A nanobody against a DUF7696 family protein

We started from a nanobody that sat with its CDR1 against a helix of the target, a DUF7696 family protein from Geminicoccus, and its CDR2 reaching a neighboring loop.

Target: MTGIKVRSELSDEPVDIYSEAWRHECECRYVLDGLHSKESRNRWLYGSPDGAQPADGNFPRGCVAKIRGVEAADRIKAGVLDIIQSRKTRAAASS

Starting nanobody: DVQLVESGGGLVQPGGSLRLSCAASESILRYARMAWYRQGPGEQRELVAVIGSIGNTKYADSVKGRFTISRDNAKNMVYLLMSNLRPEDTAVYYCNRFDDGPWGQGTQVTVSS

Computed backbone of the complex, before any changes:
């Protein structure tokens, strides 16, 4: 089943659906499209609706920053923002 | 509040090379989509290169094959390696978050014999 590819919204290139790159993108898409507010996304990633990062690094239980570390949460946030920008660019090109 | 500081510009002869640096004040930018822009004398600011959150890059046609954008997330730095420089590359170069943010002072690149 190797060679099954889909178009990446992060890279604007084909990506193998079994790759780590695609797994990362799917998580970003879930955060963007499956969580319906900025506050929900912040809570998912950082444990608070405003996305505040505690000075002592002790994030609330259940968020990405606590479970996987703040670098993982930051990486997902950046990917979400990239997808938003890619969609804007494609929308402008289609008009 | 994010501050971006460009450096590494200078006077160089045609065919020469320079590496520009962009230092960000906050770690939350280490995966952000970042870009280099330039503004030549009497011209509008134009996009030169983009680097996305997964390291994907895009370049303006005028610099493709000569310029390389890169990032070091551990150091919170973005770079522009410029090779085979030409007089038309003379400009003030700026780094910025793609589609956002205030502009820094920029760094002057002058390519002249």
């Amino acid at each position: 089943m190797t060679g099954i590819k889909v178009r990446s919204e992060l890279s604007d290139e084909p990506v193998d659906i079994y790759s780590e790159a695609w797994r990362h993108e799917c998580e970003c898409r879930y955060v963007l499209d499956g969580l319906h507010s900025k506050e929900s996304r912040n809570r998912w990633l950082y444990g608070s609706p405003d996305g505040a990062q505690p000075a002592d690094g002790n994030f609330p239980r259940g968020c990405v920053a606590k479970i996987r570390g703040v670098e993982a949460a930051d990486r997902i946030k950046a990917g979400v923002l990239d997808i938003i920008q890619s969609r804007k660019t494609r929308a402008a090109a289609s008009s | 509040d994010v501050q971006l500081v460009e450096s590494g510009g200078g006077l160089v002869q045609p065919g020469g090379s320079l590496r520009l640096s962009c230092a960000a004040s906050e770690s939350i930018l280490r995966y952000a989509r970042m870009a280099w822009y330039r503004q030549g004398p009497g011209e509008q600011r134009e996009l030169v290169a983009v680097i996305g959150s997964i390291g994907n890059t895009k370049y303006a046609d005028s610099v493709k094959g000569r310029f390389t954008i890169s990032r070091d997330n551990a150091k919170n730095m973005v770079y522009l390696l410029m090779s085979n420089l030409r007089p038309e590359d003379t400009a003030v170069y700026y780094c910025n978050r793609f589609d956002d943010g205030p502009w820094g002072q920029g760094t002057q690149v002058t390519v002249s014999s």

Numbering runs sequentially along each chain, with no antibody scheme. All structures and outcomes here were computed, and none was measured.

In CDR1, binder Arg30 formed salt bridges with target Glu71 and Asp74, and binder Arg33 formed one with target Asp82. In CDR2, Ser53 hydrogen-bonded to that same aspartate, while Ile54 lay against the target's Leu10 and Ser11. From CDR3, Phe98 rested on target Gln85. Each trial was compared with the best design so far, which I'll call the parent.

Predicted affinity after the first trial, A32G with G52R, stood above the parent's. Binder Gly52 had only grazed target Asp82, whereas arginine made salt bridges with Asp12 and Asp82 and hydrogen bonds to Ser86 and the backbone of Glu9 and Leu10. Binder position 32, in CDR1, touched the helix lightly before and after. The pose shifted, and binder Arg30 lost its bridge to target Glu71 but reached Tyr46 and Gly51. A cation suits these acidic surroundings, though neither swap was tested alone. Both were carried forward.

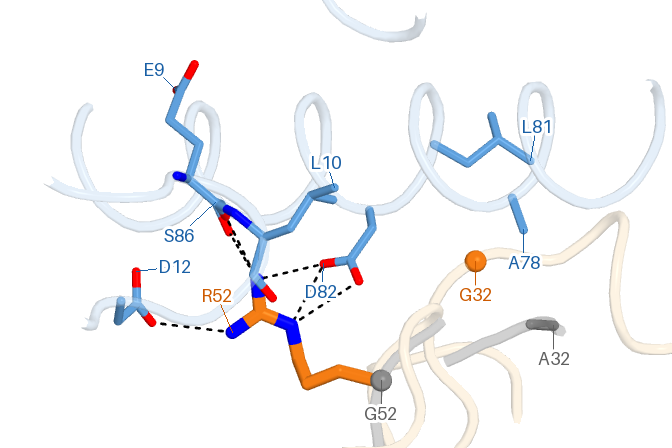
G52R and A32G near target Asp12, Ala78 and Asp82, with old side chains gray, new ones orange and target residues blue. These views use one predicted model apiece and draw its polar contacts as dashes; the text follows the consensus of the predictions, so the two can differ.

With S53A, modelled binding came out far weaker than the parent's, and no reliable pose emerged. Binder Ser53 had nestled against target Ala78 and Asp82, hydrogen-bonding to the aspartate through both backbone and side chain. Alanine removes only the hydroxyl, so that group probably helped anchor CDR2.

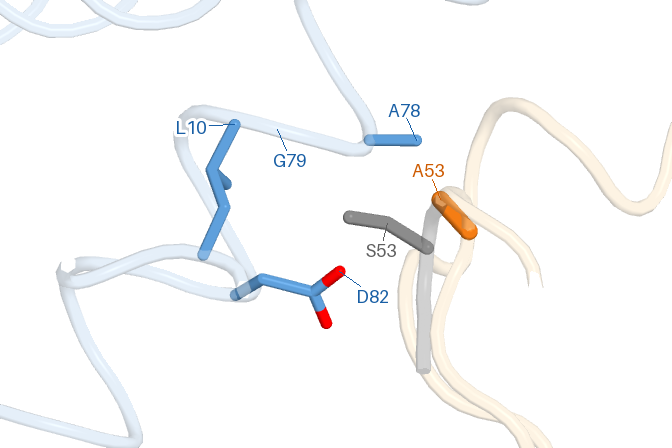
S53A beside target Ala78 and Asp82.

Under G32T and R33I, predicted affinity fell sharply, and the nanobody could not be placed with confidence. Isoleucine could not replace binder Arg33's salt bridge to target Asp82 or its hydrogen bond to Ser86. Threonine also added a branched side chain close to the helix, so either swap may have contributed.

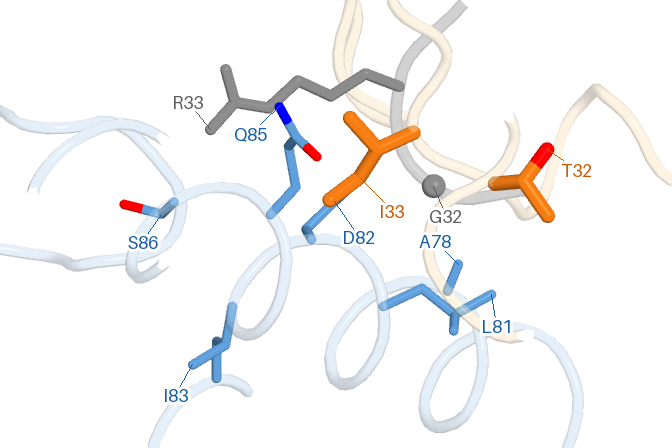
R33I and G32T near target Ala78, Asp82 and Ser86.

Next came L29Y, R30K and R33H, and the prediction was a large loss of affinity, with no dependable pose. The binder's Leu29 and Arg30 had both contacted target Asp74, and its Arg33 had held Asp82. Lysine keeps the charge but offers fewer hydrogen bonds, while histidine is shorter and mostly neutral. The blame could not be divided.

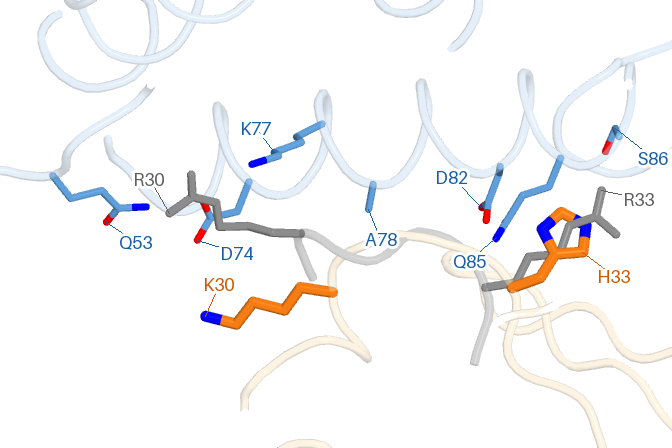
R33H and R30K near target Asp74 and Asp82.

Computed affinity after R52F and N56G stood far below the parent's, and the pose was uncertain. Phenylalanine had no polar group to take over binder Arg52's bonds to the target loop and helix. Binder Asn56 had only brushed target Leu10 and Ser11, but glycine could have loosened CDR2.

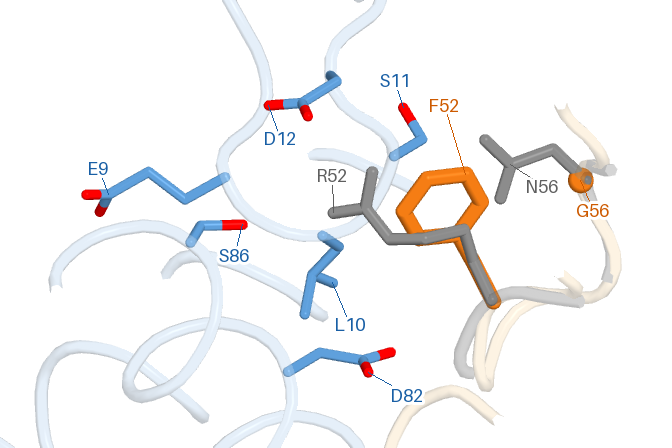
R52F and N56G near target Leu10, Ser11, Asp12 and Asp82.

With Y31L and N56G, predicted binding came out much weaker, without a convincing pose. Binder Tyr31 had made only glancing contact with target Leu81 and Gln85, and binder Asn56 was similarly peripheral. Such light contacts did not explain the loss.

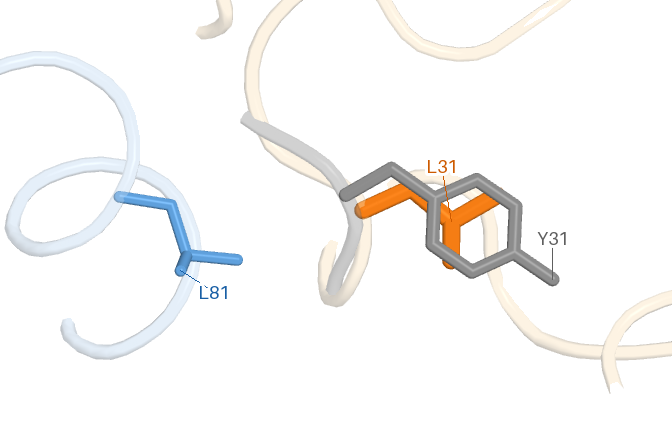
Y31L beside target Leu81.

Under N56L, modelled affinity held about steady. Leucine settled against target Ser11, which the asparagine had merely skimmed. The amide therefore seemed dispensable in this parent, but the new contact brought no clear benefit and the swap was not kept.

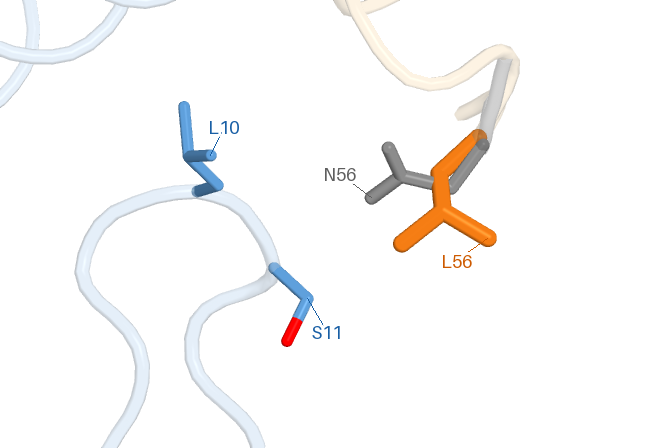
N56L beside target Leu10 and Ser11.

For R33H on its own, the predicted outcome was a large loss of affinity, and no trustworthy pose was found. This isolated binder Arg33. Its long, charged side chain had lain along target Asp82 and Gln85 and reached Ser86, and histidine presumably lacked both the length and the charge to do that.

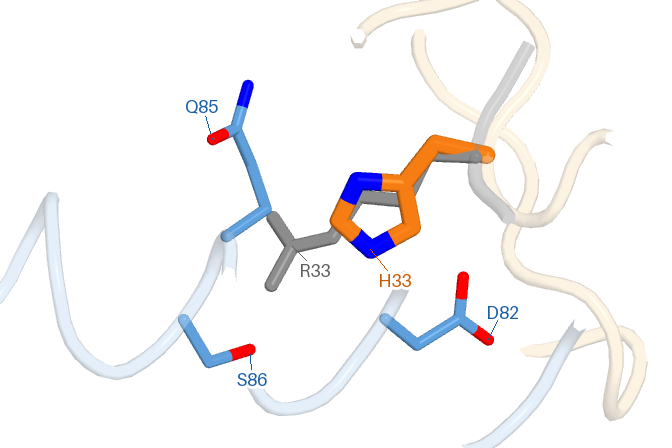
R33H near target Asp82, Gln85 and Ser86.

Predicted affinity after R30M, G32M and R33T stood below the parent's. Binder Met30 made no lasting contact, giving up the salt bridge to target Asp74, and binder Thr33 hydrogen-bonded to Asp82 without a charge. The pose shifted, and binder Arg52 lost its bridge to target Asp12. Binder Met32 did pack against target Ala78 and Leu81, so a larger residue could fit there, but that apparently did not repay the lost charge pairs.

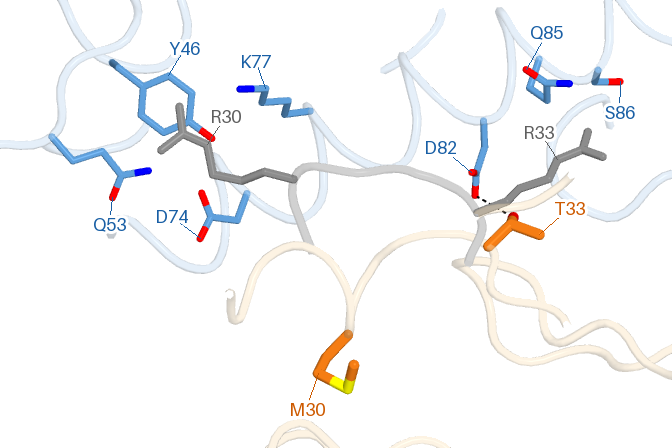
R33T and R30M near target Tyr46, Asp74 and Asp82.

With F98Y, computed binding came out about equal to the parent's. The binder's phenylalanine had leaned on target Gln85, while tyrosine only skimmed Gln85 and Thr89. The added hydroxyl found no hydrogen-bond partner on the target, and Phe98 stayed.

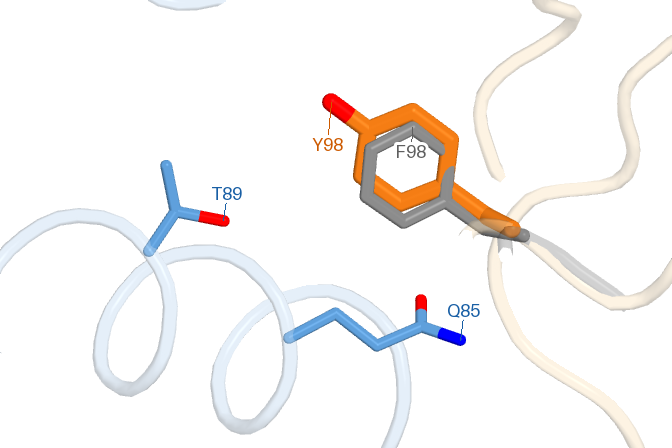
F98Y beside target Gln85 and Thr89.

Under R52S, predicted affinity dropped steeply. Serine scarcely reached target Leu10 and Asp82, and all the arginine's salt bridges and hydrogen bonds were gone. Nearby, binder Ile54 lost its contact with target Ser11. A polar group apparently needed a longer side chain to be useful here.

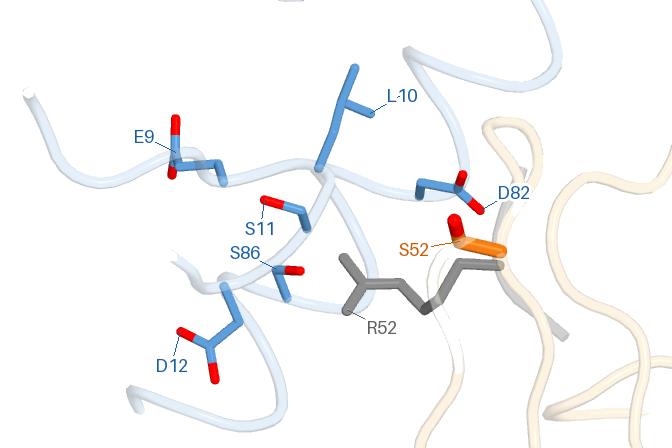
R52S near target Leu10, Asp12 and Asp82.

Then came S27D, S53G and I54V, with a large predicted loss of affinity and no reliable pose. Glycine removed the hydroxyl of binder Ser53, whose loss had already proved costly in the models. Valine also shortened the side chain lying on target Leu10 and Ser11, and binder Asp27 put an acid near target Asp74. Their separate costs were unknown.

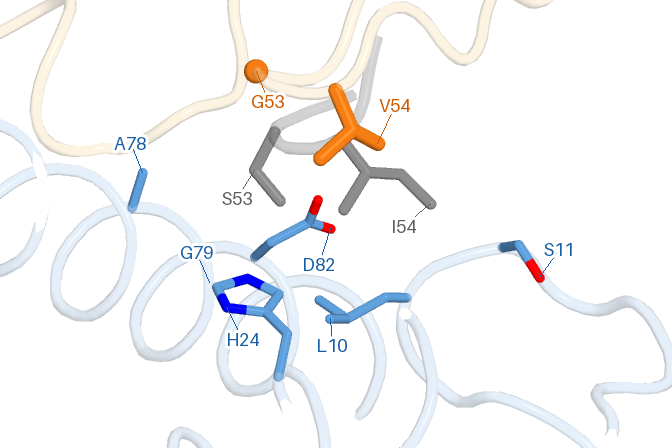
S53G and I54V, laid onto the parent's pose, near target Leu10, Ser11 and Asp82.

Modelled affinity after L29S, Y31F and G101S stood above the parent's. Binder Ser29 lay against target Asp74 as leucine had, binder Phe31 grazed target Ala78 and Leu81, and position 101 in CDR3 still had no steady contact. Binder Arg33 gained a backbone hydrogen bond to target Asp82, while binder Arg52 lost its salt bridge there. A small polar residue may sit more comfortably beside an aspartate, but the contacts gave no clear explanation. All three swaps entered the parent.

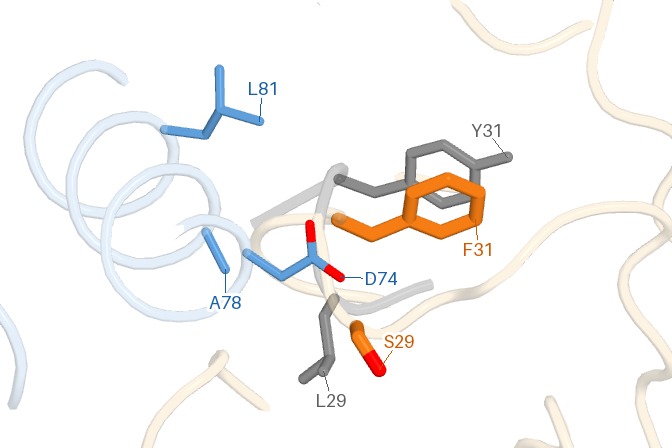
L29S and Y31F near target Asp74, Ala78 and Leu81.

With S29L, N56G and F98Y, predicted binding came out far weaker, and the pose was unresolved. Leucine returned beside target Asp74, and glycine replaced a binder asparagine that by now hydrogen-bonded to the backbone of target Ser11. F98Y had been neutral earlier, which pointed toward the other swaps without settling the matter.

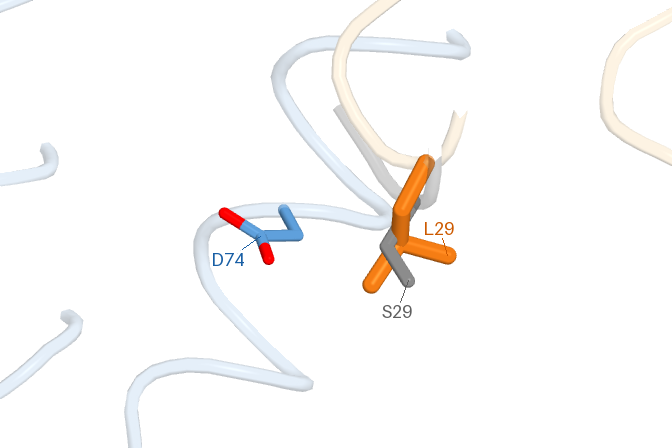
S29L beside target Asp74.

Under S29Y, computed affinity went down a long way. Tyrosine still lay against target Asp74, so no lost contact accounted for the drop. My inference is that a bulky ring was poorly suited to this acidic edge of the site.

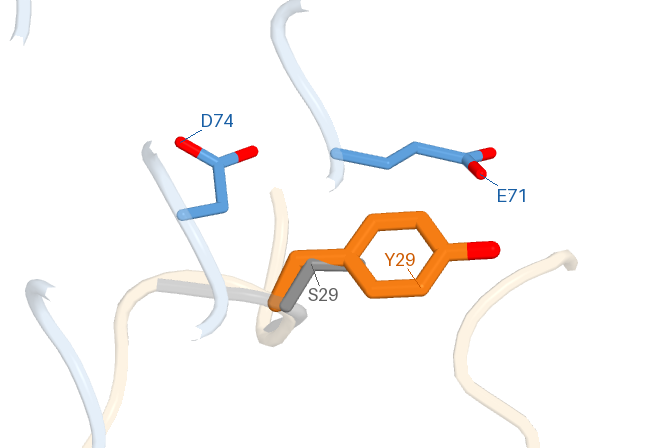
S29Y near target Glu71 and Asp74.

For R30Y, R33L and R97Y, the prediction was a large loss of affinity. Binder Tyr30 rested on target Asp74 and Lys77, and binder Leu33 kept a backbone hydrogen bond to Asp82 and contact with Gln85, but both salt bridges disappeared. Position 97 in CDR3 lost a faint touch on target Leu81. Packing seemed a poor substitute for charge pairing.

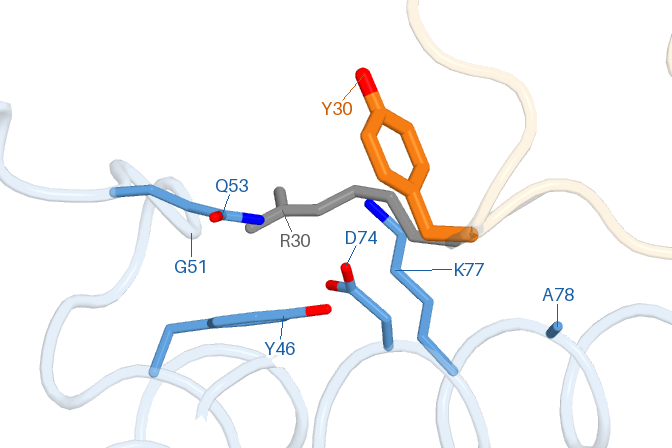
R30Y near target Tyr46, Asp74 and Lys77.

Predicted affinity after F31A, I54L and D99S stood below the parent's. Binder Leu54 kept contact with target Leu10 but lost Ser11. Binder Ala31 brushed the same residues as phenylalanine had, and position 99 in CDR3 had no steady contact either way. A poorer fit on the target loop was one possible cause, though it was not isolated.

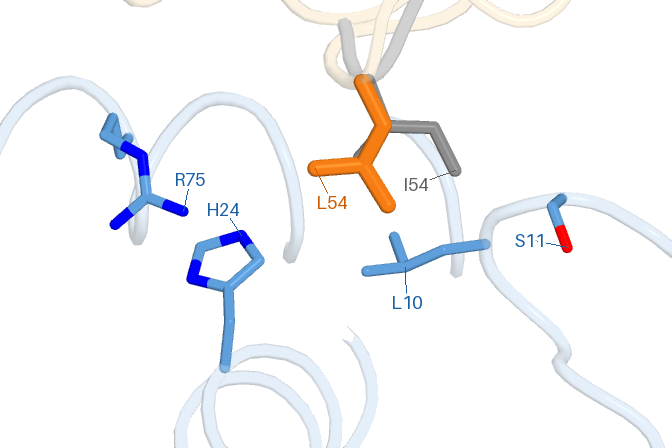
I54L beside target Leu10 and Ser11.

With R30F, F31L and G32I, modelled binding came out far weaker, with no credible pose. Phenylalanine could supply neither binder Arg30's salt bridge to target Asp74 nor its hydrogen bond to the Gly51 backbone. The other swaps reshaped CDR1 beside target Ala78 and Leu81 and may have added to the cost.

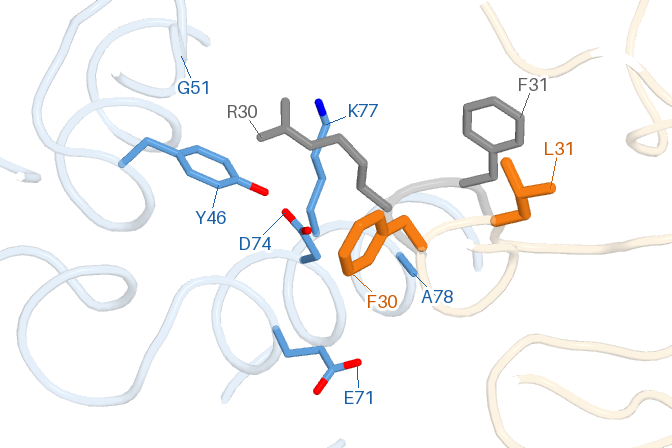
R30F and F31L near target Tyr46, Asp74 and Ala78.

Under R52Y, predicted affinity rose greatly. The arginine's salt bridge to target Asp12 and hydrogen bonds to Glu9, Leu10 and Ser86 gave way to a ring that packed on Ser11 and Asp12 and hydrogen-bonded to Asp12. Binder Arg33 now formed a salt bridge with that aspartate, while binder Lys58 lost its own, and binder Asn56 gained a hydrogen bond to target Glu13. Position 52 thus seemed to need reach and a hydrogen-bond donor more than a charge. The swap was kept.

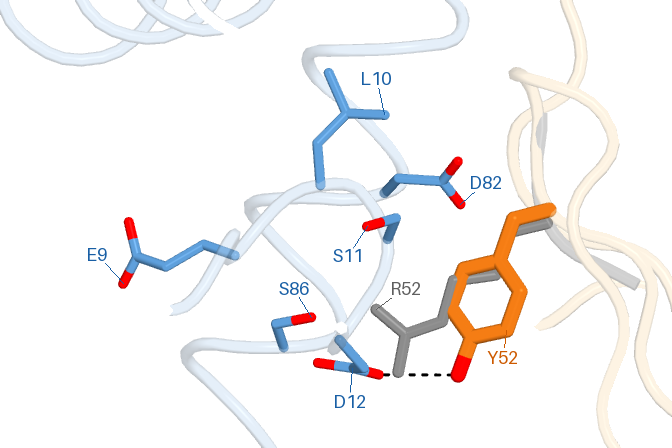
R52Y near target Leu10, Ser11 and Asp12.

That gave the best design overall, carrying L29S, Y31F, A32G, G52Y and G101S relative to the start. Its predicted affinity was far higher than the starting design's, and its modelled interface was confident.

Final nanobody: DVQLVESGGGLVQPGGSLRLSCAASESISRFGRMAWYRQGPGEQRELVAVIYSIGNTKYADSVKGRFTISRDNAKNMVYLLMSNLRPEDTAVYYCNRFDDSPWGQGTQVTVSS

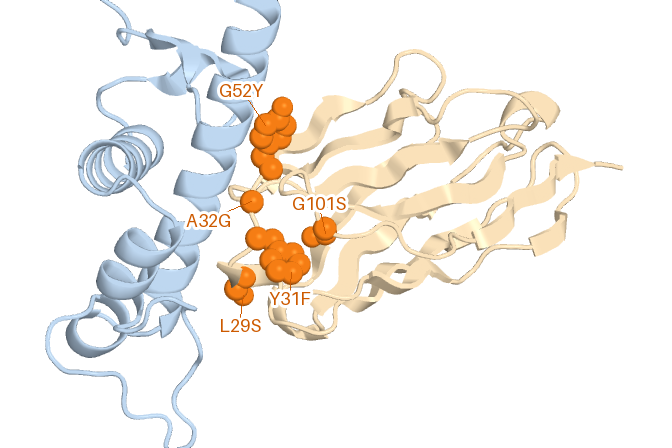
The whole final complex, with the target pale blue, the binder pale orange and side chains that differ from the start as orange spheres.

So what does this target want? The predictions favor a binder that answers its aspartates with well-placed charges and hydrogen bonds. On the binder, that means arginine at 33 to span target Asp12 and Asp82, serine at 53 to hold Asp82, and tyrosine at 52 to pack and hydrogen-bond at Asp12. Single swaps support each of these. Arginine at 30, facing target Asp74, also looks valuable, although it was only changed alongside other residues. Around that core, the predictions favor a small polar residue at binder position 29, isoleucine at 54 against the target loop, and an aromatic ring at 98 on target Gln85.

They argue against replacing either CDR1 arginine, removing the hydroxyl at 53, or putting a short side chain at 52 or a bulky ring at 29. Glycine at 56 and anything larger than the retained glycine at 32 deserve caution, but those swaps lost ground only in combination with others.